The target was a PadR family transcriptional regulator from an Acidobacteriota bacterium.

Target sequence: MRTRAFLNSELLPGTLEMLILKTLNRGPAHGYAIARHLERTSKEVLRIGESSLYPALQRLLLNGFVRAEWGESELKRRVRIYRISPLGRKHLEQQAESFARLIDAIALVMEES

Starting nanobody, numbered sequentially along its chain: QVQLVESGGGLVQPGGSLRLSCAASGFTSSLGSHGWFRQDPGKEREFVAALSGFFGTTAYADSVKGRFTISRDNAKNTLYLQMNNPKPEDTAVYYCARSYKVSVGSDPSDMDYWGQGTQVTVSS

This is the structural model for those sequences.
Amino acid sequence: MRTRAFLNSELLPGTLEMLILKTLNRGPAHGYAIARHLERTSKEVLRIGESSLYPALQRLLLNGFVRAEWGESELKRRVRIYRISPLGRKHLEQQAESFARLIDAIALVMEES
Amino acid sequence: QVQLVESGGGLVQPGGSLRLSCAASGFTSSLGSHGWFRQDPGKEREFVAALSGFFGTTAYADSVKGRFTISRDNAKNTLYLQMNNPKPEDTAVYYCARSYKVSVGSDPSDMDYWGQGTQVTVSS
Repeated sequence: MRTRAFLNSELLPGTLEMLILKTLNRGPAHGYAIARHLERTSKEVLRIGESSLYPALQRLLLNGFVRAEWGESELKRRVRIYRISPLGRKHLEQQAESFARLIDAIALVMEES
Repeated sequence: QVQLVESGGGLVQPGGSLRLSCAASGFTSSLGSHGWFRQDPGKEREFVAALSGFFGTTAYADSVKGRFTISRDNAKNTLYLQMNNPKPEDTAVYYCARSYKVSVGSDPSDMDYWGQGTQVTVSS
């Protein structure tokens, strides 16, 4: 029996954007592919719905961290294909550093006896 | 508490081999850069090798390429430096270090945590 999946509202701010950038660092992808990749690799602990995914992608586009162009999905449908920009790759590295530092700090507090 | 502990140092003959270990504890994430540095008395710490947890890439100082190999056992949270064909100039105190920065880097000032060091002596 599967445990409850985490929604974007339950993540620390900016975490979904970081995960999207990590996914696109593997190569370009359309939105459904990004969401499915995150769900599979998190062993379904994360649930990424359209109401969370596309606003996050829009923020990444507006900040210049990703680029988008029209292409085709695996089903031969017209979709937006997203790819990480050089600025986005630099941002991803900074986010990964900050996140790792934060979760170590939180773990220390929670393990304080 | 966060801790890095080196082991495996000692005396080795030129042309032999030695493997250094660095046990890490207290870290939740292993995304950052994991490195080995070395230091002669009176000198600054010198880059030897690094491994990025995030990228899975490695880097080596030119002086050790082809002779030393960095690797990691994620299950044991242990970093290794395999030292093959050591030379007298490899004699130094060896330190493991960890940075939250995810790109491999050769600058000691970028490291967030250091081990205590282990002496490696290559007989002349």

Every structure and binding outcome described here was computed rather than measured.

The first round changed F to D at position 55 of the binder, in CDR2, where the ring had rested on the target's E93. The predicted consequence for complex formation was a gain, and the mutation was kept. D55 made no lasting contact, while binder T28 gained a hydrogen bond to target D104 and binder S29 loosened its hold on I103 and D104. The benefit may therefore have been indirect.

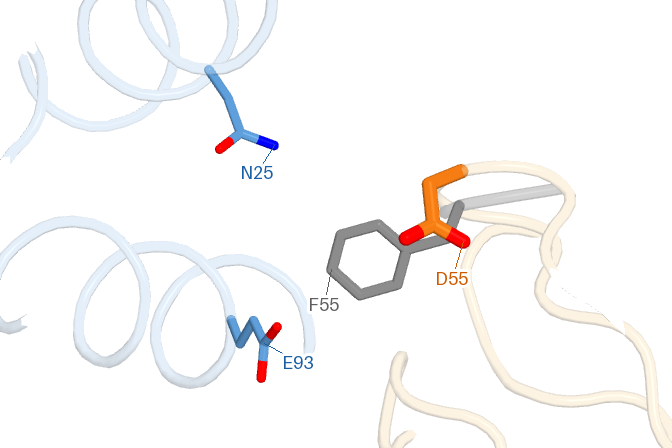
F to D at position 55 near target N25 and E93, with the old side chain gray, the new one orange and target residues blue. The close-ups each come from a single predicted structure, whose polar contacts are dashed; a bond that most other predictions lack is treated as absent in the text.

Round two changed D to W at position 112, a CDR3 residue that formed a salt bridge with target R101. The predicted binding outlook was negative, so D112 stayed. Tryptophan lay against R101, but a bulky neutral ring probably suited that positive neighbor less than an acid did.

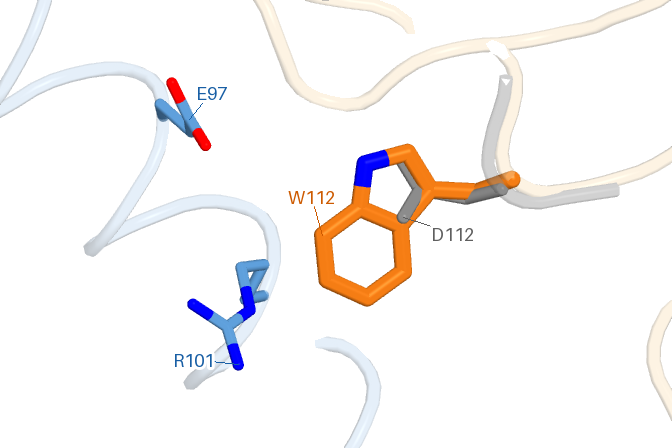
D to W at position 112, with target E97 and R101.

Round three tried G to I at position 32, a CDR1 site without stable target contact. Engineered into the best design so far, the mutation greatly loosened predicted binding and was dropped. Isoleucine only grazed target A100, and binder T28 lost a hydrogen bond to D104, suggesting that the added bulk disturbed the loop.

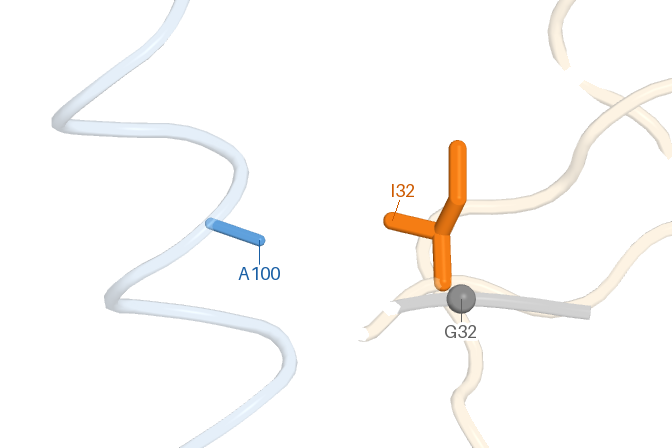
G to I at position 32, with target A100.

Round four combined F to D at position 27 with S to Y at position 103, where the old residues had brushed target D104 and E93, respectively. The pair seemed to hurt modelled binding badly and was discarded. The binder could not be placed with confidence, so no contacts explained the loss, and neither mutation could be singled out.

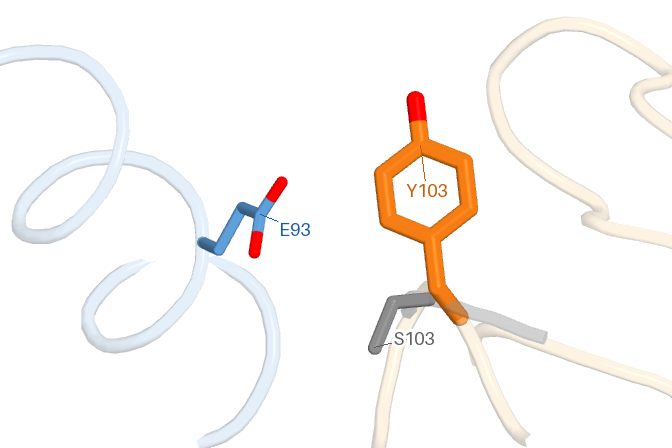
S to Y at position 103, overlaid on the earlier design's pose beside target E93.

Round five changed Y to F at position 100 and V to A at position 102, both in CDR3. Y100 had packed against target A100, R101 and D104 and hydrogen-bonded to D104, while V102 had rested on E93. With the best design so far as the baseline, predicted affinity fell sharply, and both were rejected. F100 kept the packing but lacked the bonding hydroxyl, and A102 only skimmed the target. Binder T28 also lost its hydrogen bonds to D104. Either mutation could have contributed.

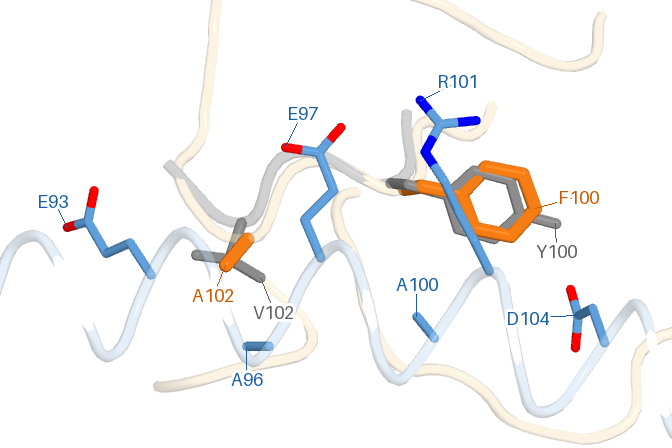
Y to F at position 100 and V to A at position 102, with target E93, A96, E97, A100, R101 and D104.

Round six changed T to D at position 28, where threonine touched target I103 and bonded to D104 through both backbone and side chain. Modelling suggested that this severely hindered recognition, so T28 remained. No reliable pose emerged, but repulsion between the new carboxylate and D104 was a plausible cause.

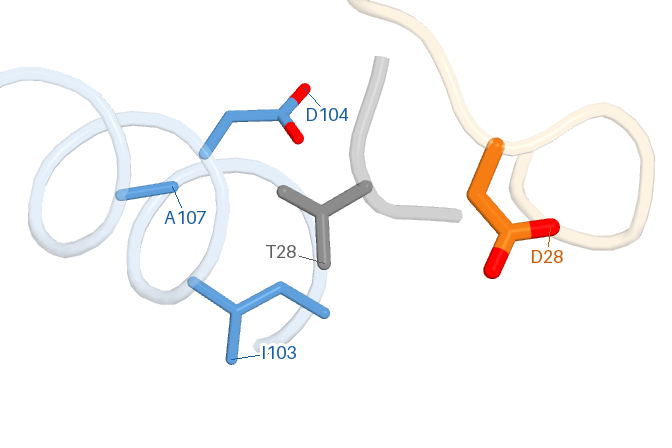
T to D at position 28, overlaid on the earlier design's pose beside target I103, D104 and A107.

Round seven changed H to M at position 34, which had no persistent target contact. The computed effect on complex formation was negligible, and H34 was retained. Methionine likewise stayed out of the interface, probably explaining the indifference, although binder V102 picked up contact with target A96.

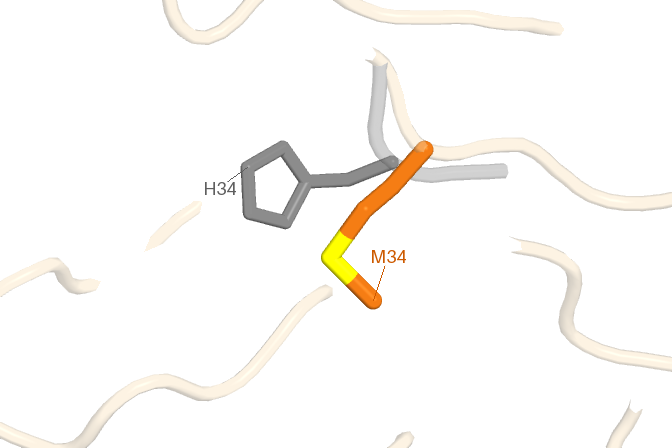
H to M at position 34, with no target residue near enough to draw.

Round eight paired S to G at position 30 with V to Q at position 102. S30 had no regular partner, while V102 lay against target E93. The predicted binding outlook was positive, and both were carried forward. Q102 reached across target E93, A96 and E97. G30 made no lasting contact, but binder T28 gained a hydrogen bond to the backbone of I103, and binder L31 settled on A100. A longer polar side chain, a more flexible CDR1, or both may have helped.

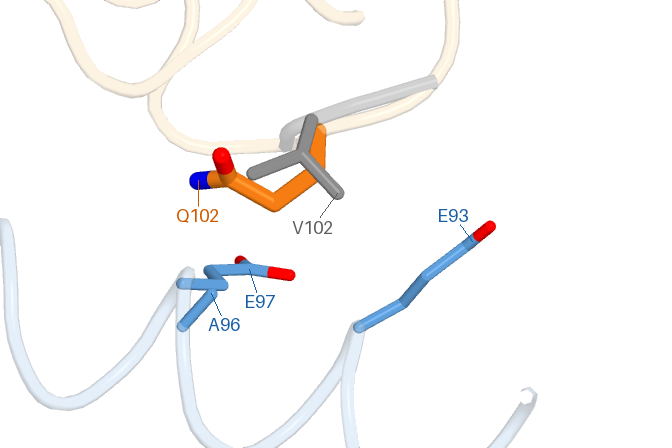
V to Q at position 102, with target E93, A96 and E97.

Round nine combined S to L at position 29 with Y to F at position 100. S29 had grazed target A100, I103 and D104, while Y100 had covered E97, A100, R101 and D104 and bonded to D104. Built into the best design so far, the pair greatly weakened predicted binding and was dropped. L29 found no stable partner, F100 lost the bond and the E97 contact, and binder T28 lost much of its grip. New contacts, including a salt bridge from binder R98 to D104, apparently could not compensate, though the mutations' separate effects were unknown.

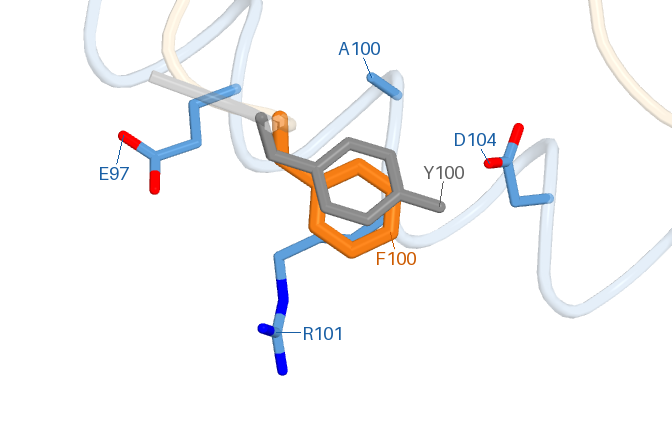
Y to F at position 100, with target E97, A100, R101 and D104.

Round ten changed Y to R at position 100 and D to N at position 112, replacing a hydrogen-bond partner of target D104 and the salt-bridge partner of R101. The changes appeared very harmful to modelled binding and were rejected. Both interactions vanished, and R100 put a positive charge beside target R101. Repulsion and lost bonds may each have mattered.

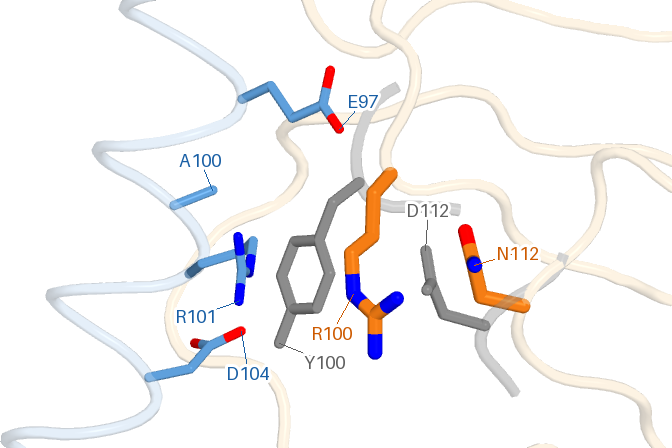
Y to R at position 100 and D to N at position 112, with target E97, A100, R101 and D104.

Round eleven changed F to L at position 54, in CDR2, where the ring sat against target K22, L92, E93 and A96 and the backbone bonded to K22. Relative to the best design so far, predicted affinity rose, and L54 was adopted. Leucine kept all those contacts, while binder D112 lost its salt bridge. The contacts did not explain the gain, though leucine may have fitted more comfortably.

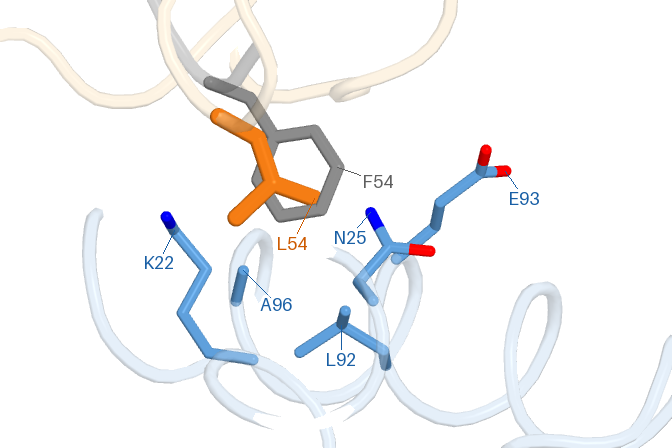
F to L at position 54, with target K22, N25, L92, E93 and A96.

Round twelve tried L to I at position 54, on that same patch. Modelling indicated poorer recognition, so leucine stayed. Isoleucine still touched target K22 and L92 but lost E93, A96 and the backbone hydrogen bond. Branching close to the backbone probably spoiled the fit.

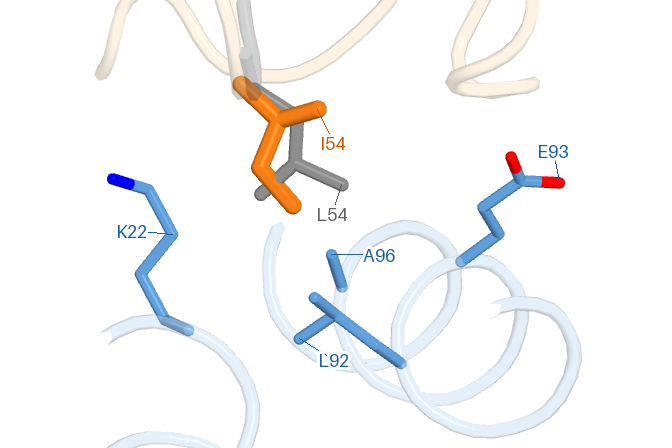
L to I at position 54, with target K22, L92, E93 and A96.

Round thirteen changed D to E at position 112, which by then only brushed target R101. This made little difference to predicted complex formation and was not kept. The longer acid restored the salt bridge, but binder Q102 lost contact with target E97. Perhaps these effects cancelled, or the bridge was worth little.

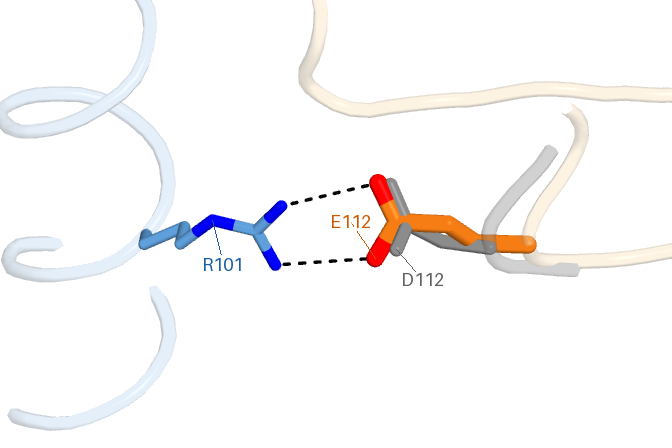
D to E at position 112, with target R101.

Round fourteen changed L to Y at position 54, where leucine met target K22, L92, E93 and A96. The computed binding outlook was unfavorable, and L54 remained. Tyrosine kept the same partners and backbone bond, so contacts gave no explanation. As with phenylalanine, an aromatic ring may have fitted less well.

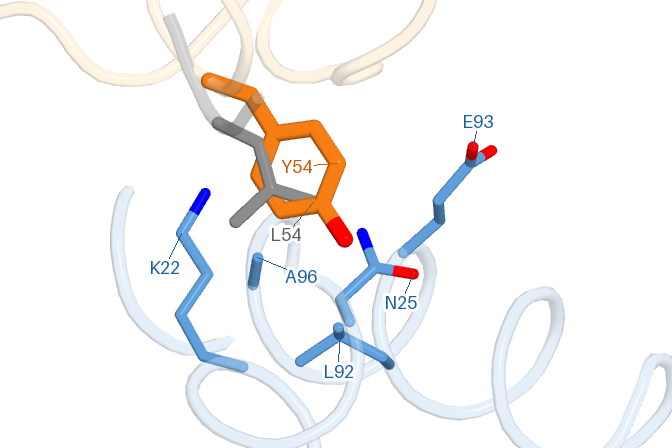
L to Y at position 54, with target K22, N25, L92, E93 and A96.

Round fifteen changed G to D at position 26, a CDR1 residue in slight contact with target D104. Introduced into the best design so far, it loosened predicted binding and was discarded. D26 lay near the similarly charged target E111, and although new contacts formed elsewhere, binder T28 lost its packing on I103 and its bonds to D104. Repulsion probably shifted the loop.

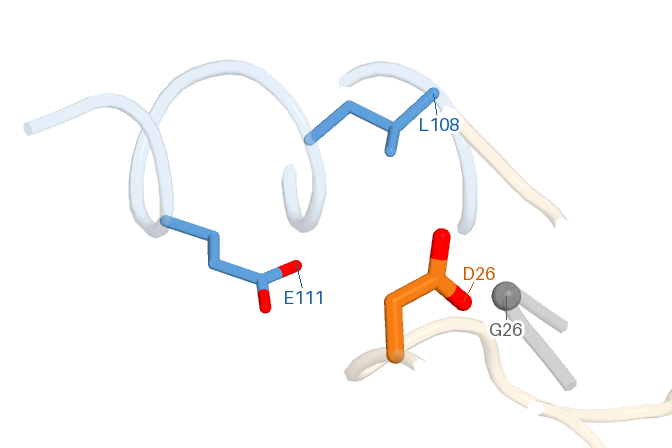
G to D at position 26, with target L108 and E111.

Round sixteen changed T to N at position 28, which packed against target I103 and bonded to its backbone and to D104. The mutation seemed to do little to modelled binding, and T28 stayed. Asparagine lost the I103 bond but kept the packing and the D104 bonds. Unlike aspartate, it offered a neutral hydrogen-bond donor, probably the property that mattered here.

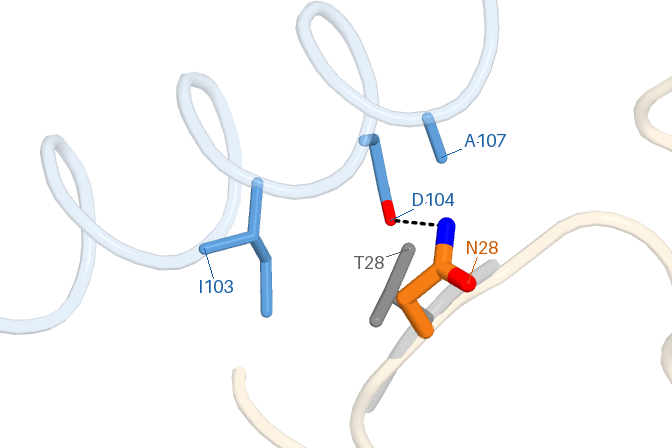
T to N at position 28, with target I103, D104 and A107.

Round seventeen changed Y to H at position 100, where tyrosine spanned target E97, A100, R101 and D104. Against the best design so far, predicted affinity dropped steeply, and the mutation was rejected. Histidine held only E97 and R101, and binder L54 lost its bond to K22. The smaller ring apparently could not reach D104.

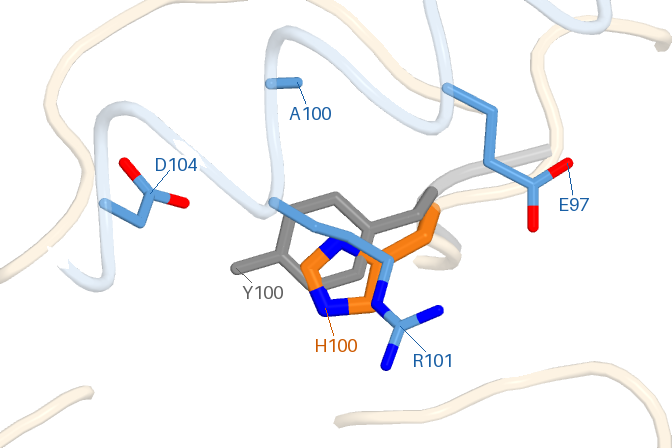
Y to H at position 100, with target E97, A100, R101 and D104.

Round eighteen changed S to H at position 103, a CDR3 residue that skimmed target E93. Modelling suggested essentially unchanged recognition, and serine was retained. Histidine touched E93 just as lightly, consistent with a peripheral position.

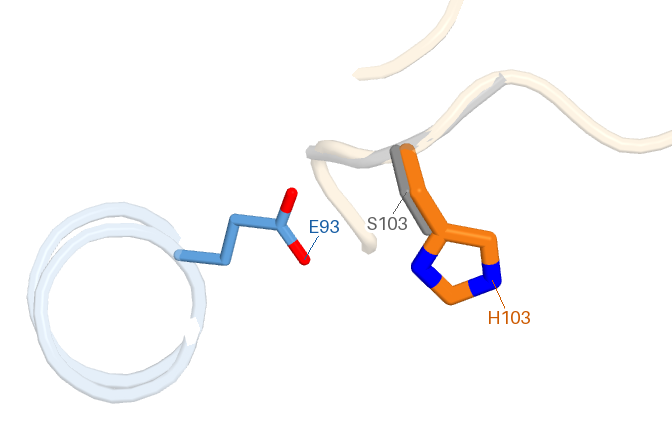
S to H at position 103, with target E93.

Round nineteen changed Y to L at position 100, removing the ring that lay along the target helix and bonded to D104. The predicted result for complex formation was a large loss, so Y100 stayed. Leucine contacted only target E97 and R101, and binder L54 again lost its bond to K22. Hydrophobic bulk apparently could not replace tyrosine's reach and hydroxyl.

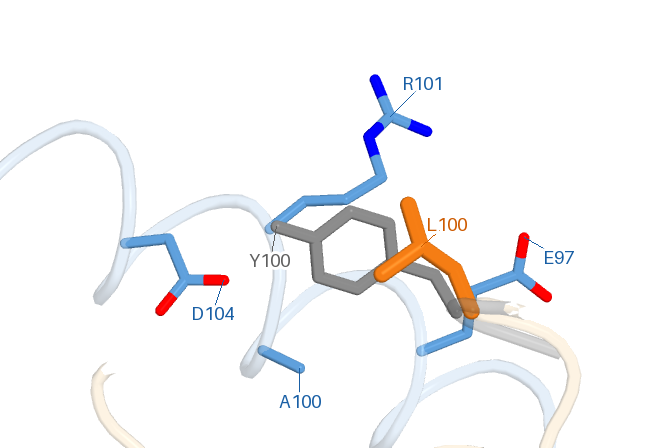
Y to L at position 100, with target E97, A100, R101 and D104.

The best design overall came from round eleven. It carried S to G at position 30, F to L at position 54, F to D at position 55 and V to Q at position 102. It was predicted to bind far better than the starting nanobody, with a confidently modelled interface.

Final sequence: QVQLVESGGGLVQPGGSLRLSCAASGFTSGLGSHGWFRQDPGKEREFVAALSGLDGTTAYADSVKGRFTISRDNAKNTLYLQMNNPKPEDTAVYYCARSYKQSVGSDPSDMDYWGQGTQVTVSS

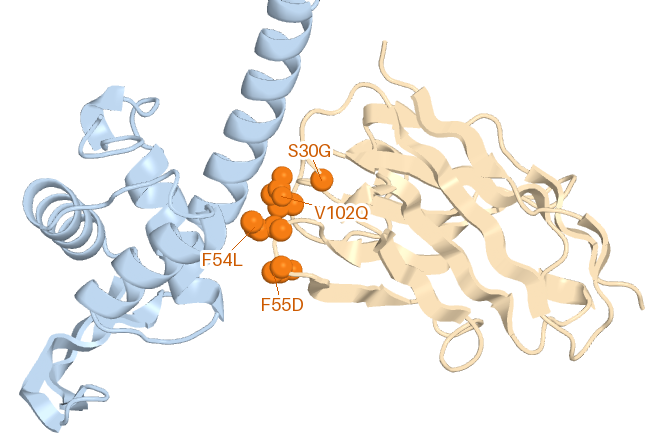
The final complex, with the target pale blue, the binder pale orange and side chains that differ from the start as orange spheres.

The predictions favored a binder that held the target's helical surface through positions 28, 54, 100 and 102, supported by L31 on target A100. They preferred a small neutral hydrogen-bond donor, threonine or asparagine, at 28 and tyrosine at 100, both bonded to target D104. At 54, leucine suited the patch around target K22 and L92 better than isoleucine or either aromatic residue tried. Glutamine at 102 spanned target E93, A96 and E97, though it was tested only alongside glycine at 30. Aspartate was preferred to phenylalanine at 55, and either acid served at 112.

The predictions disfavored acids at 26 and 28, near the target's own acids, as well as isoleucine at 32, tryptophan at 112 and every variant that gave up Y100.